Refining a nanobody against a Nitrospira chemoreceptor zinc-binding protein

The target was a chemoreceptor zinc-binding domain-containing protein from Nitrospira, or possibly a single domain of it. The site considered here was a mostly helical surface with a short stretch of loop beside it.

Target sequence: MSNIIEQIDKAIGAHGAWKVKLRQNIDGTLALVPAEVGVDNRCEFGKWLYSLAGTPAASDPYYKEILELHKAFHKVAATVVTKVQSGDKPGAEASIGLKGDYTAASSKLTAKMMEWKRTAPKAA

The binder was a nanobody, a single antibody domain whose framework carries three variable loops, CDR1, CDR2 and CDR3.

Starting nanobody sequence: QLQLVESGGGLVQAGGSMRLSCAASGSISGYTMGWHRQAPGKQRELVAAIEGDIPDYDDSVKGRFTISRDNTKNTVYLQMNSLKVEDTAVYYCARADYYGYNFGYWGQGTQVTVSS

Computed backbone of the complex, before any changes:
Amino acid sequence: MSNIIEQIDKAIGAHGAWKVKLRQNIDGTLALVPAEVGVDNRCEFGKWLYSLAGTPAASDPYYKEILELHKAFHKVAATVVTKVQSGDKPGAEASIGLKGDYTAASSKLTAKMMEWKRTAPKAA
Amino acid sequence: QLQLVESGGGLVQAGGSMRLSCAASGSISGYTMGWHRQAPGKQRELVAAIEGDIPDYDDSVKGRFTISRDNTKNTVYLQMNSLKVEDTAVYYCARADYYGYNFGYWGQGTQVTVSS
Repeated sequence: MSNIIEQIDKAIGAHGAWKVKLRQNIDGTLALVPAEVGVDNRCEFGKWLYSLAGTPAASDPYYKEILELHKAFHKVAATVVTKVQSGDKPGAEASIGLKGDYTAASSKLTAKMMEWKRTAPKAA
Repeated sequence: QLQLVESGGGLVQAGGSMRLSCAASGSISGYTMGWHRQAPGKQRELVAAIEGDIPDYDDSVKGRFTISRDNTKNTVYLQMNSLKVEDTAVYYCARADYYGYNFGYWGQGTQVTVSS
């Protein structure tokens, strides 16, 4: 049986790690590759999401929305890395700042994950 | 239920300084903390956030405000320097439900009034 609550908890933790990685990339202490960052099916949460295809969970509107938000999150994260590679450090900083598009994408995804967690079935 | 209680607000002259405190009834370690403000007739806005030990600021307060945290005291601070009349607002402490900027726990707010 899929444990949606456990997988969401793991994913929320991993999202915190992404911001740290992006800040390290901006600061020059961690190398990242945009093509690797930008794919949504290699991280543990993405693998789990795609493993649900063809199950009843895949019909859940929360699943469908989270799948799209997760894709968008990875695309925006990759744009931060691309900006760093092109020398646009101020643009990368702005993206992960309070009003940046990374922050917006991350917040939308994690808010929806929390909504799904609250509505996920719990076994008695 | 996590409780957040702001203190330190009041009346201050333009150019002055003020420090706000936010005491949490439980652990804040590992969570993003933020300070929002709401001026009369305006929407509440995030002005400073701290994720881990990494702060970030709205452009309107950069260089003047400093957010910090003491996880051993479950307390968040906002040091406000070079205050302007436009900084007049109710200031709210908030904690995110998780990493990121989705604030789910809020204090009652503390009034900051900057007089010219």

All structures, and every verdict on whether a substitution helped, hurt or made no difference, came from computation rather than measurement. Residues are numbered sequentially along each chain, not by an antibody convention. Each candidate was built on the running best and compared with it, beginning with the starting design, which had no reliably predicted position on the target.

The first candidate, Asp56→Leu/Tyr57→Phe/Tyr98→Gln, ranked lower than the start. It removed a negative charge and a hydroxyl from CDR2 and replaced an aromatic ring in CDR3 with an amide. Neither design could be placed on the target with confidence, so the drop could not be traced to any contact.

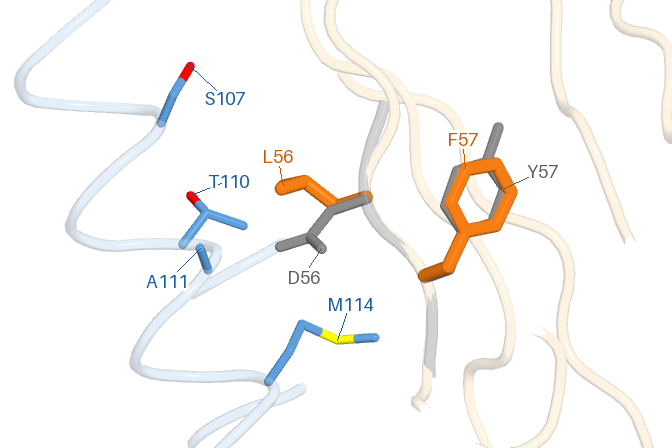
Asp56→Leu/Tyr57→Phe near target Ser107, Thr110, Ala111 and Met114, with the old binder laid onto the new pose, old side chains in gray, new ones in orange and target residues in blue. The close-ups each come from a single predicted structure, whose polar contacts are dashed; some don't hold up in repeat predictions, and the text doesn't count them.

Ile54→Tyr/Asp56→His reduced predicted binding. Both substitutions put rings into CDR2, one in place of a branched hydrocarbon and the other in place of a small acid. The binding geometry remained uncertain, and the two effects could not be separated.

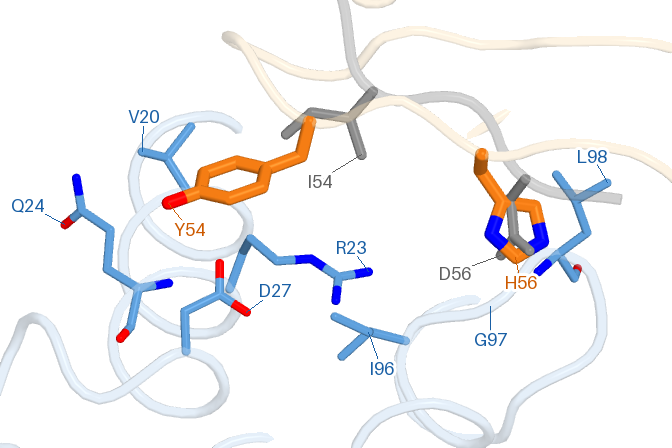
Ile54→Tyr/Asp56→His with target residues including Val20, Arg23, Gly97 and Leu98.

With Glu51→Asp alone, the modelled interaction got weaker. Aspartate kept the negative charge at this CDR2 position but held it one methylene closer to the backbone. Reach may therefore have mattered, although there was no dependable pose in which to check.

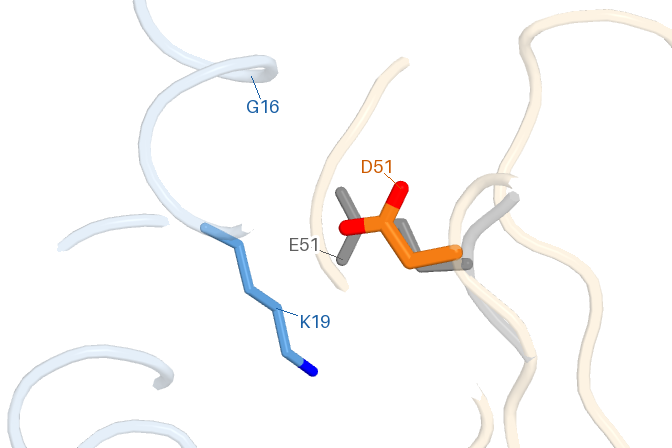
Glu51→Asp with target Gly16 and Lys19.

Asn102→Ser, in CDR3, came out behind in the prediction. Serine is also polar, but it is shorter and has fewer ways to form hydrogen bonds than an amide. That might have been the cost, though no trustworthy contacts were available to show it.

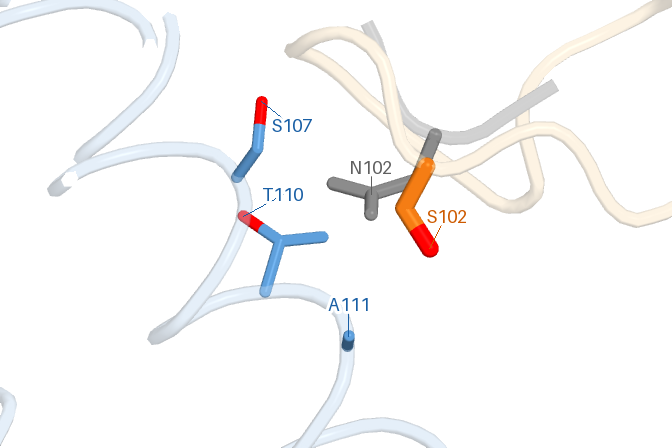
Asn102→Ser with target Ser107, Thr110 and Ala111.

Ile54→Leu/Gly104→Ala left predicted binding about unchanged, and the starting design stayed the running best. These were mild substitutions, moving a branch point in CDR2 and adding a methyl group in CDR3, and the nanobody's placement was still unresolved.

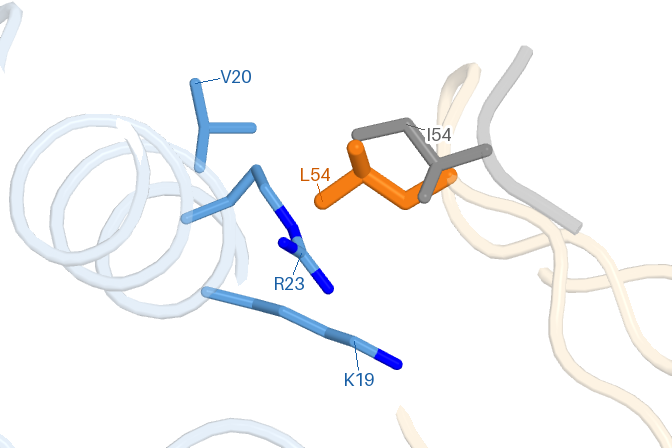
Ile54→Leu with target Lys19, Val20 and Arg23.

The candidate carrying Asp56→Arg/Tyr101→Ser ranked lower. It reversed a charge in CDR2 and stripped a large aromatic surface from CDR3. Either could have been responsible, and the uncertain models offered no way to choose.

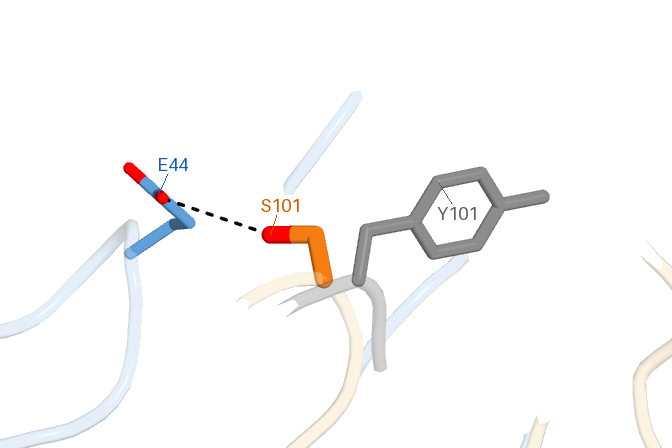
Tyr101→Ser with target Glu44, the old binder laid onto the new pose.

Predicted binding was also reduced by Asp56→Ile/Tyr57→Phe/Tyr98→Trp. Making CDR2 and CDR3 more hydrophobic did not produce a well-defined complex. Leucine, histidine, arginine and isoleucine had now each replaced binder Asp56 in a losing candidate, which hinted that the acid was useful, but none had been tested alone.

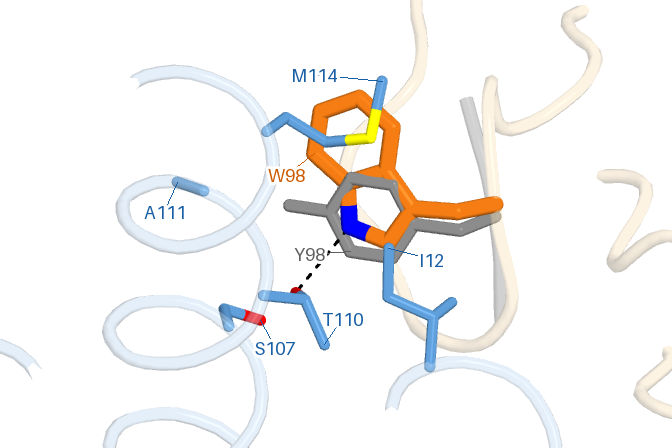
Tyr98→Trp with target Ile12, Ser107, Thr110, Ala111 and Met114.

Tyr98→Gln, this time by itself, came out behind in the prediction. This CDR3 substitution was thus unfavorable even without the CDR2 changes that had accompanied it earlier. With the pose still in doubt, the structural reason was unknown.

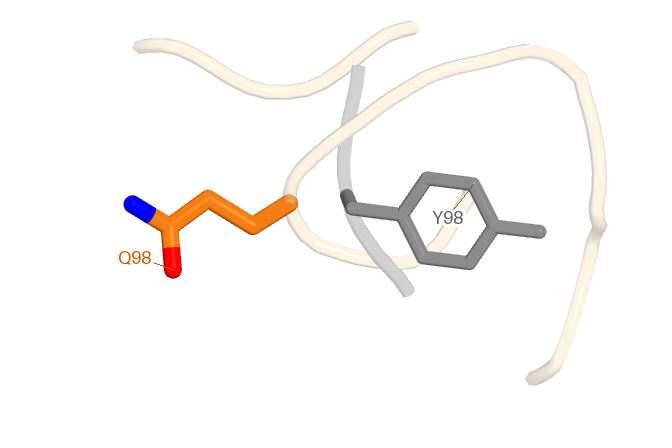
Tyr98→Gln, with the old binder laid onto the new pose and no target residue close enough to draw.

Gly52→Ala, in CDR2, ranked far higher and became the running best. For the first time the nanobody took up a well-defined position, in which Ala52 only grazed target Val20. So slight a contact seemed too little to explain so large a gain. Glycine allows many backbone conformations that alanine disfavors, so one plausible reading was that the added methyl steadied CDR2 in a shape that suited the site.

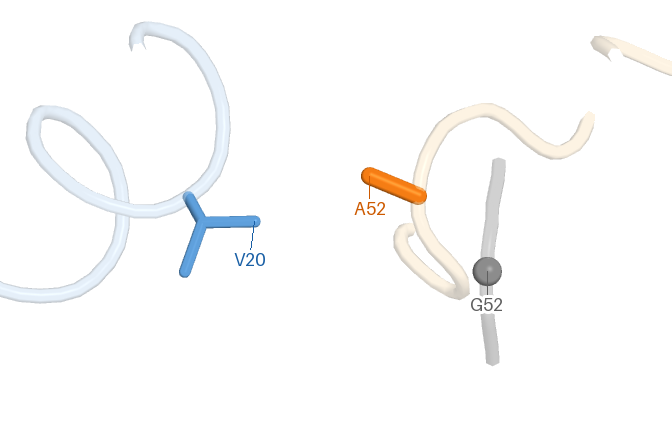
Gly52→Ala with target Val20.

Adding Pro55→Ala/Gly104→Gln improved predicted binding, and both were carried forward. Neither position 55 in CDR2 nor position 104 in CDR3 made lasting contact with the target before or after, and binder Tyr99 even lost its packing against target Ile12. The contacts therefore did not explain the gain. Replacing proline loosens a backbone and replacing glycine restricts it, so either substitution might have acted through loop shape.

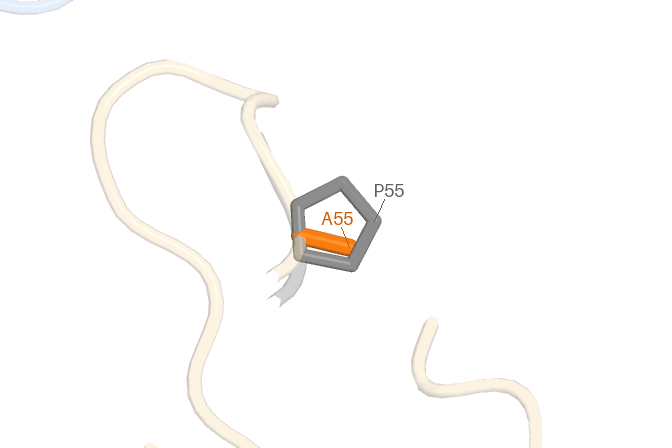
Pro55→Ala, with no target residue near enough to be shown.

The modelled interaction got weaker with Glu51→Leu/Ala52→Leu/Ile54→Leu, all in CDR2. Binder Glu51 had rested against target Lys19 and formed a salt bridge with it, whereas Leu51 kept only the packing. Leu52 made fuller contact with target Val20 than alanine had, and Leu54 added Val20 to the Lys19 and Arg23 contacts of isoleucine. Elsewhere, binder Tyr99 gained contact with target Gly13 and binder Tyr101 gained a hydrogen bond to Lys19, while binder Asp56 lost contact with target Gly97.

The new contacts did not add up to a better candidate. Losing the charge pair with Lys19 was a reasonable suspect, and would fit the earlier setback with the shorter aspartate at position 51, but the three leucines were not tested separately on this design.

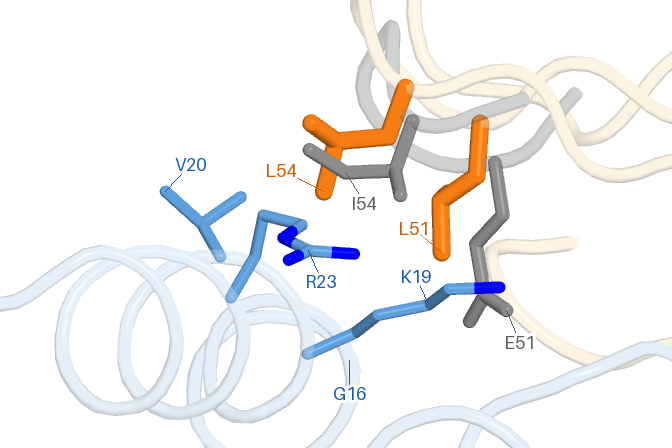
Glu51→Leu/Ile54→Leu with target Gly16, Lys19, Val20 and Arg23.

Asp53→Gly/Asp97→Glu/Tyr98→Asn came out ahead in the prediction and became the running best. In CDR3, Asp97 had only brushed target Thr110, Met114 and Arg118. Glu97, longer by one methylene, lay against Met114 and formed a salt bridge with Arg118. Binder Tyr98 had packed against target Ile12 and Met114, and the smaller Asn98 kept only Ile12, while binder Tyr99 regained its own contact with Ile12. Position 53 in CDR2 had no persistent target contact with either side chain.

An acid long enough to reach the arginine was an appealing explanation, perhaps helped by a less bulky neighbor. Because the three substitutions arrived together, however, none could be given the credit.

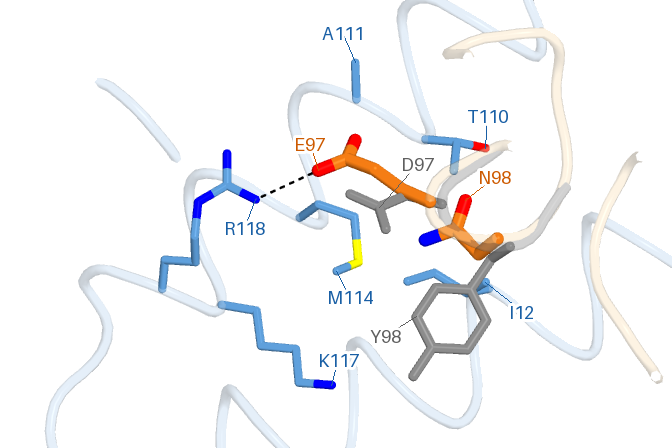
Asp97→Glu/Tyr98→Asn with target residues including Ile12, Met114 and Arg118.

Ala52→Gly/Glu97→Tyr/Gly100→Asn ranked far lower. In CDR3, Tyr97 still leaned on target Met114 but had no charge to pair with Arg118, and Asn100 packed against target Thr110 where glycine had lightly touched Ser107. In CDR2, Gly52 kept alanine's marginal contact with target Val20 but not the one with Gly16, and Asp56 lost contact with target Gly97. The candidate gave up both a salt bridge and the alanine that had helped so much earlier. Both losses probably counted, although an effect of Asn100 could not be excluded.

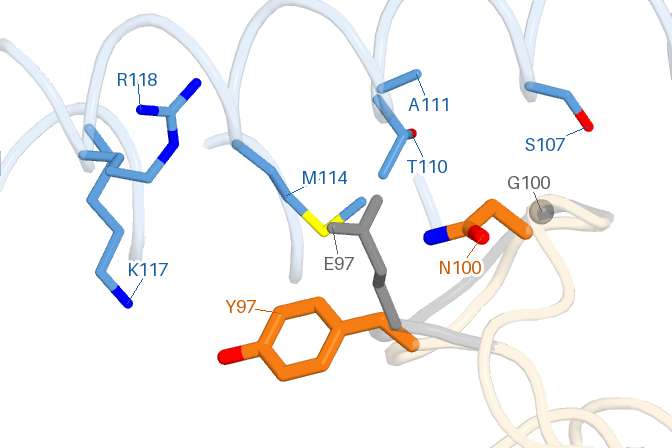
Glu97→Tyr/Gly100→Asn with target residues including Ser107, Thr110, Met114 and Arg118.

Predicted binding was essentially unchanged by Ser29→Val, which was not kept. This CDR1 position did not engage the target consistently with either side chain, which probably explained why trading a polar group for a hydrophobic one mattered so little.

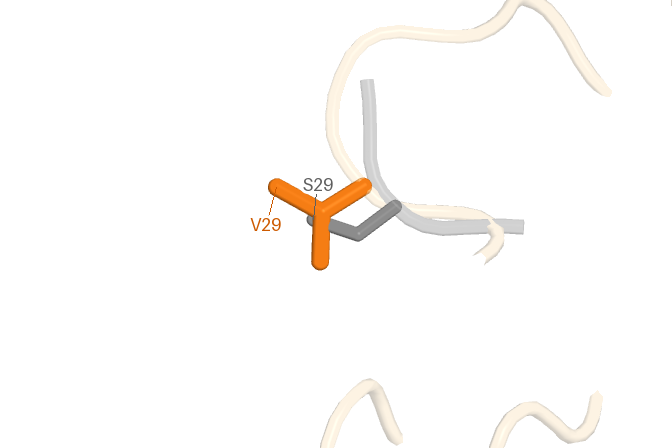
Ser29→Val, with no target residue close enough to draw.

Gly30→Ser, also in CDR1, ranked about level with the running best and was not kept either. Neither residue held a stable contact with the target. Binder Ile54, which by now also packed against target Val20, lost that contact at no evident cost, suggesting that it contributed little.

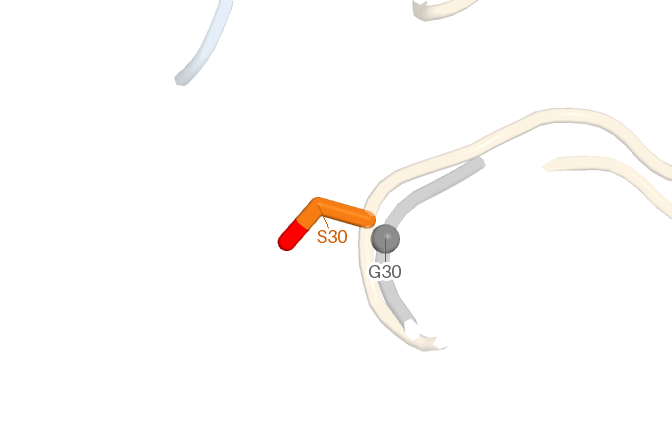
Gly30→Ser, with no target residue near enough to appear.

With Ile54→Pro/Tyr101→Pro, the modelled interaction got far weaker. In CDR2, Ile54 had lain across target Lys19, Val20 and Arg23. In CDR3, Tyr101 had packed against target Leu98 and Thr103 and made a backbone hydrogen bond to Ser107. After the substitutions, the nanobody could no longer be placed reliably. Proline offers less surface than either residue, constrains the backbone and lacks an amide hydrogen, so it may have disturbed both packing and loop shape, at one position or both.

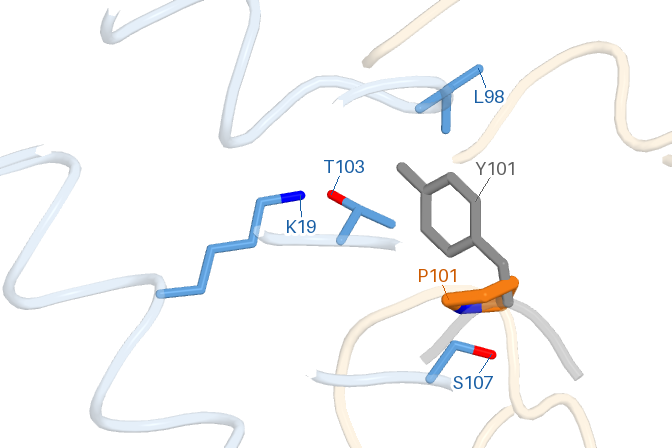
Tyr101→Pro with target Lys19, Leu98, Thr103 and Ser107.

The best design overall carried Gly52→Ala/Asp53→Gly/Pro55→Ala/Asp97→Glu/Tyr98→Asn/Gly104→Gln. It ranked far higher than the start, and its interface was predicted with confidence.

Final nanobody sequence: QLQLVESGGGLVQAGGSMRLSCAASGSISGYTMGWHRQAPGKQRELVAAIEAGIADYDDSVKGRFTISRDNTKNTVYLQMNSLKVEDTAVYYCARAENYGYNFQYWGQGTQVTVSS

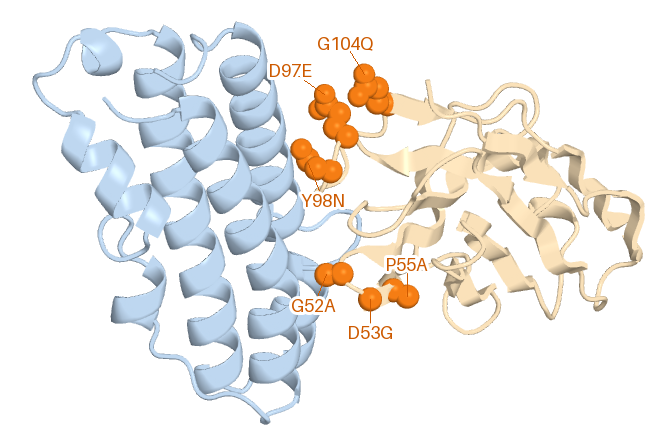
The whole final complex, with the target in pale blue, the binder in pale orange and side chains that differ from the start as orange spheres.

Against this target, the predictions favored a binder that met basic side chains with well-placed acids. Binder Glu51 and Asp56 paired with target Lys19, binder Asp58 with target Lys99, and binder Glu97 with target Arg118. Length appeared to matter as well as charge: glutamate outranked aspartate at position 51 in a direct comparison, and at position 97 as part of a combination.

Packing and hydrogen bonds completed the modelled interface. The aliphatic binder Ile54 covered target Lys19, Val20 and Arg23, while framework Leu46 joined binder Asp56 and the aromatic Tyr101 around target Leu98. Binder Asn98 and Tyr99 met target Ile12, and binder Glu97 lay against target Met114. Binder Tyr101 and Asn102 both hydrogen-bonded with target Ser107, and asparagine was preferred to serine at position 102. The clearest single preference was for alanine over glycine at binder position 52, despite its minimal contact.

The predictions argued against shortening Glu51 and, on evidence from combined substitutions, against removing the acids at binder positions 51, 56 and 97, filling CDR2 with leucines, or placing prolines at positions 54 and 101. They were indifferent to the CDR1 substitutions tried, and favored keeping the charge pairs and Ala52 over simply adding hydrophobic contact.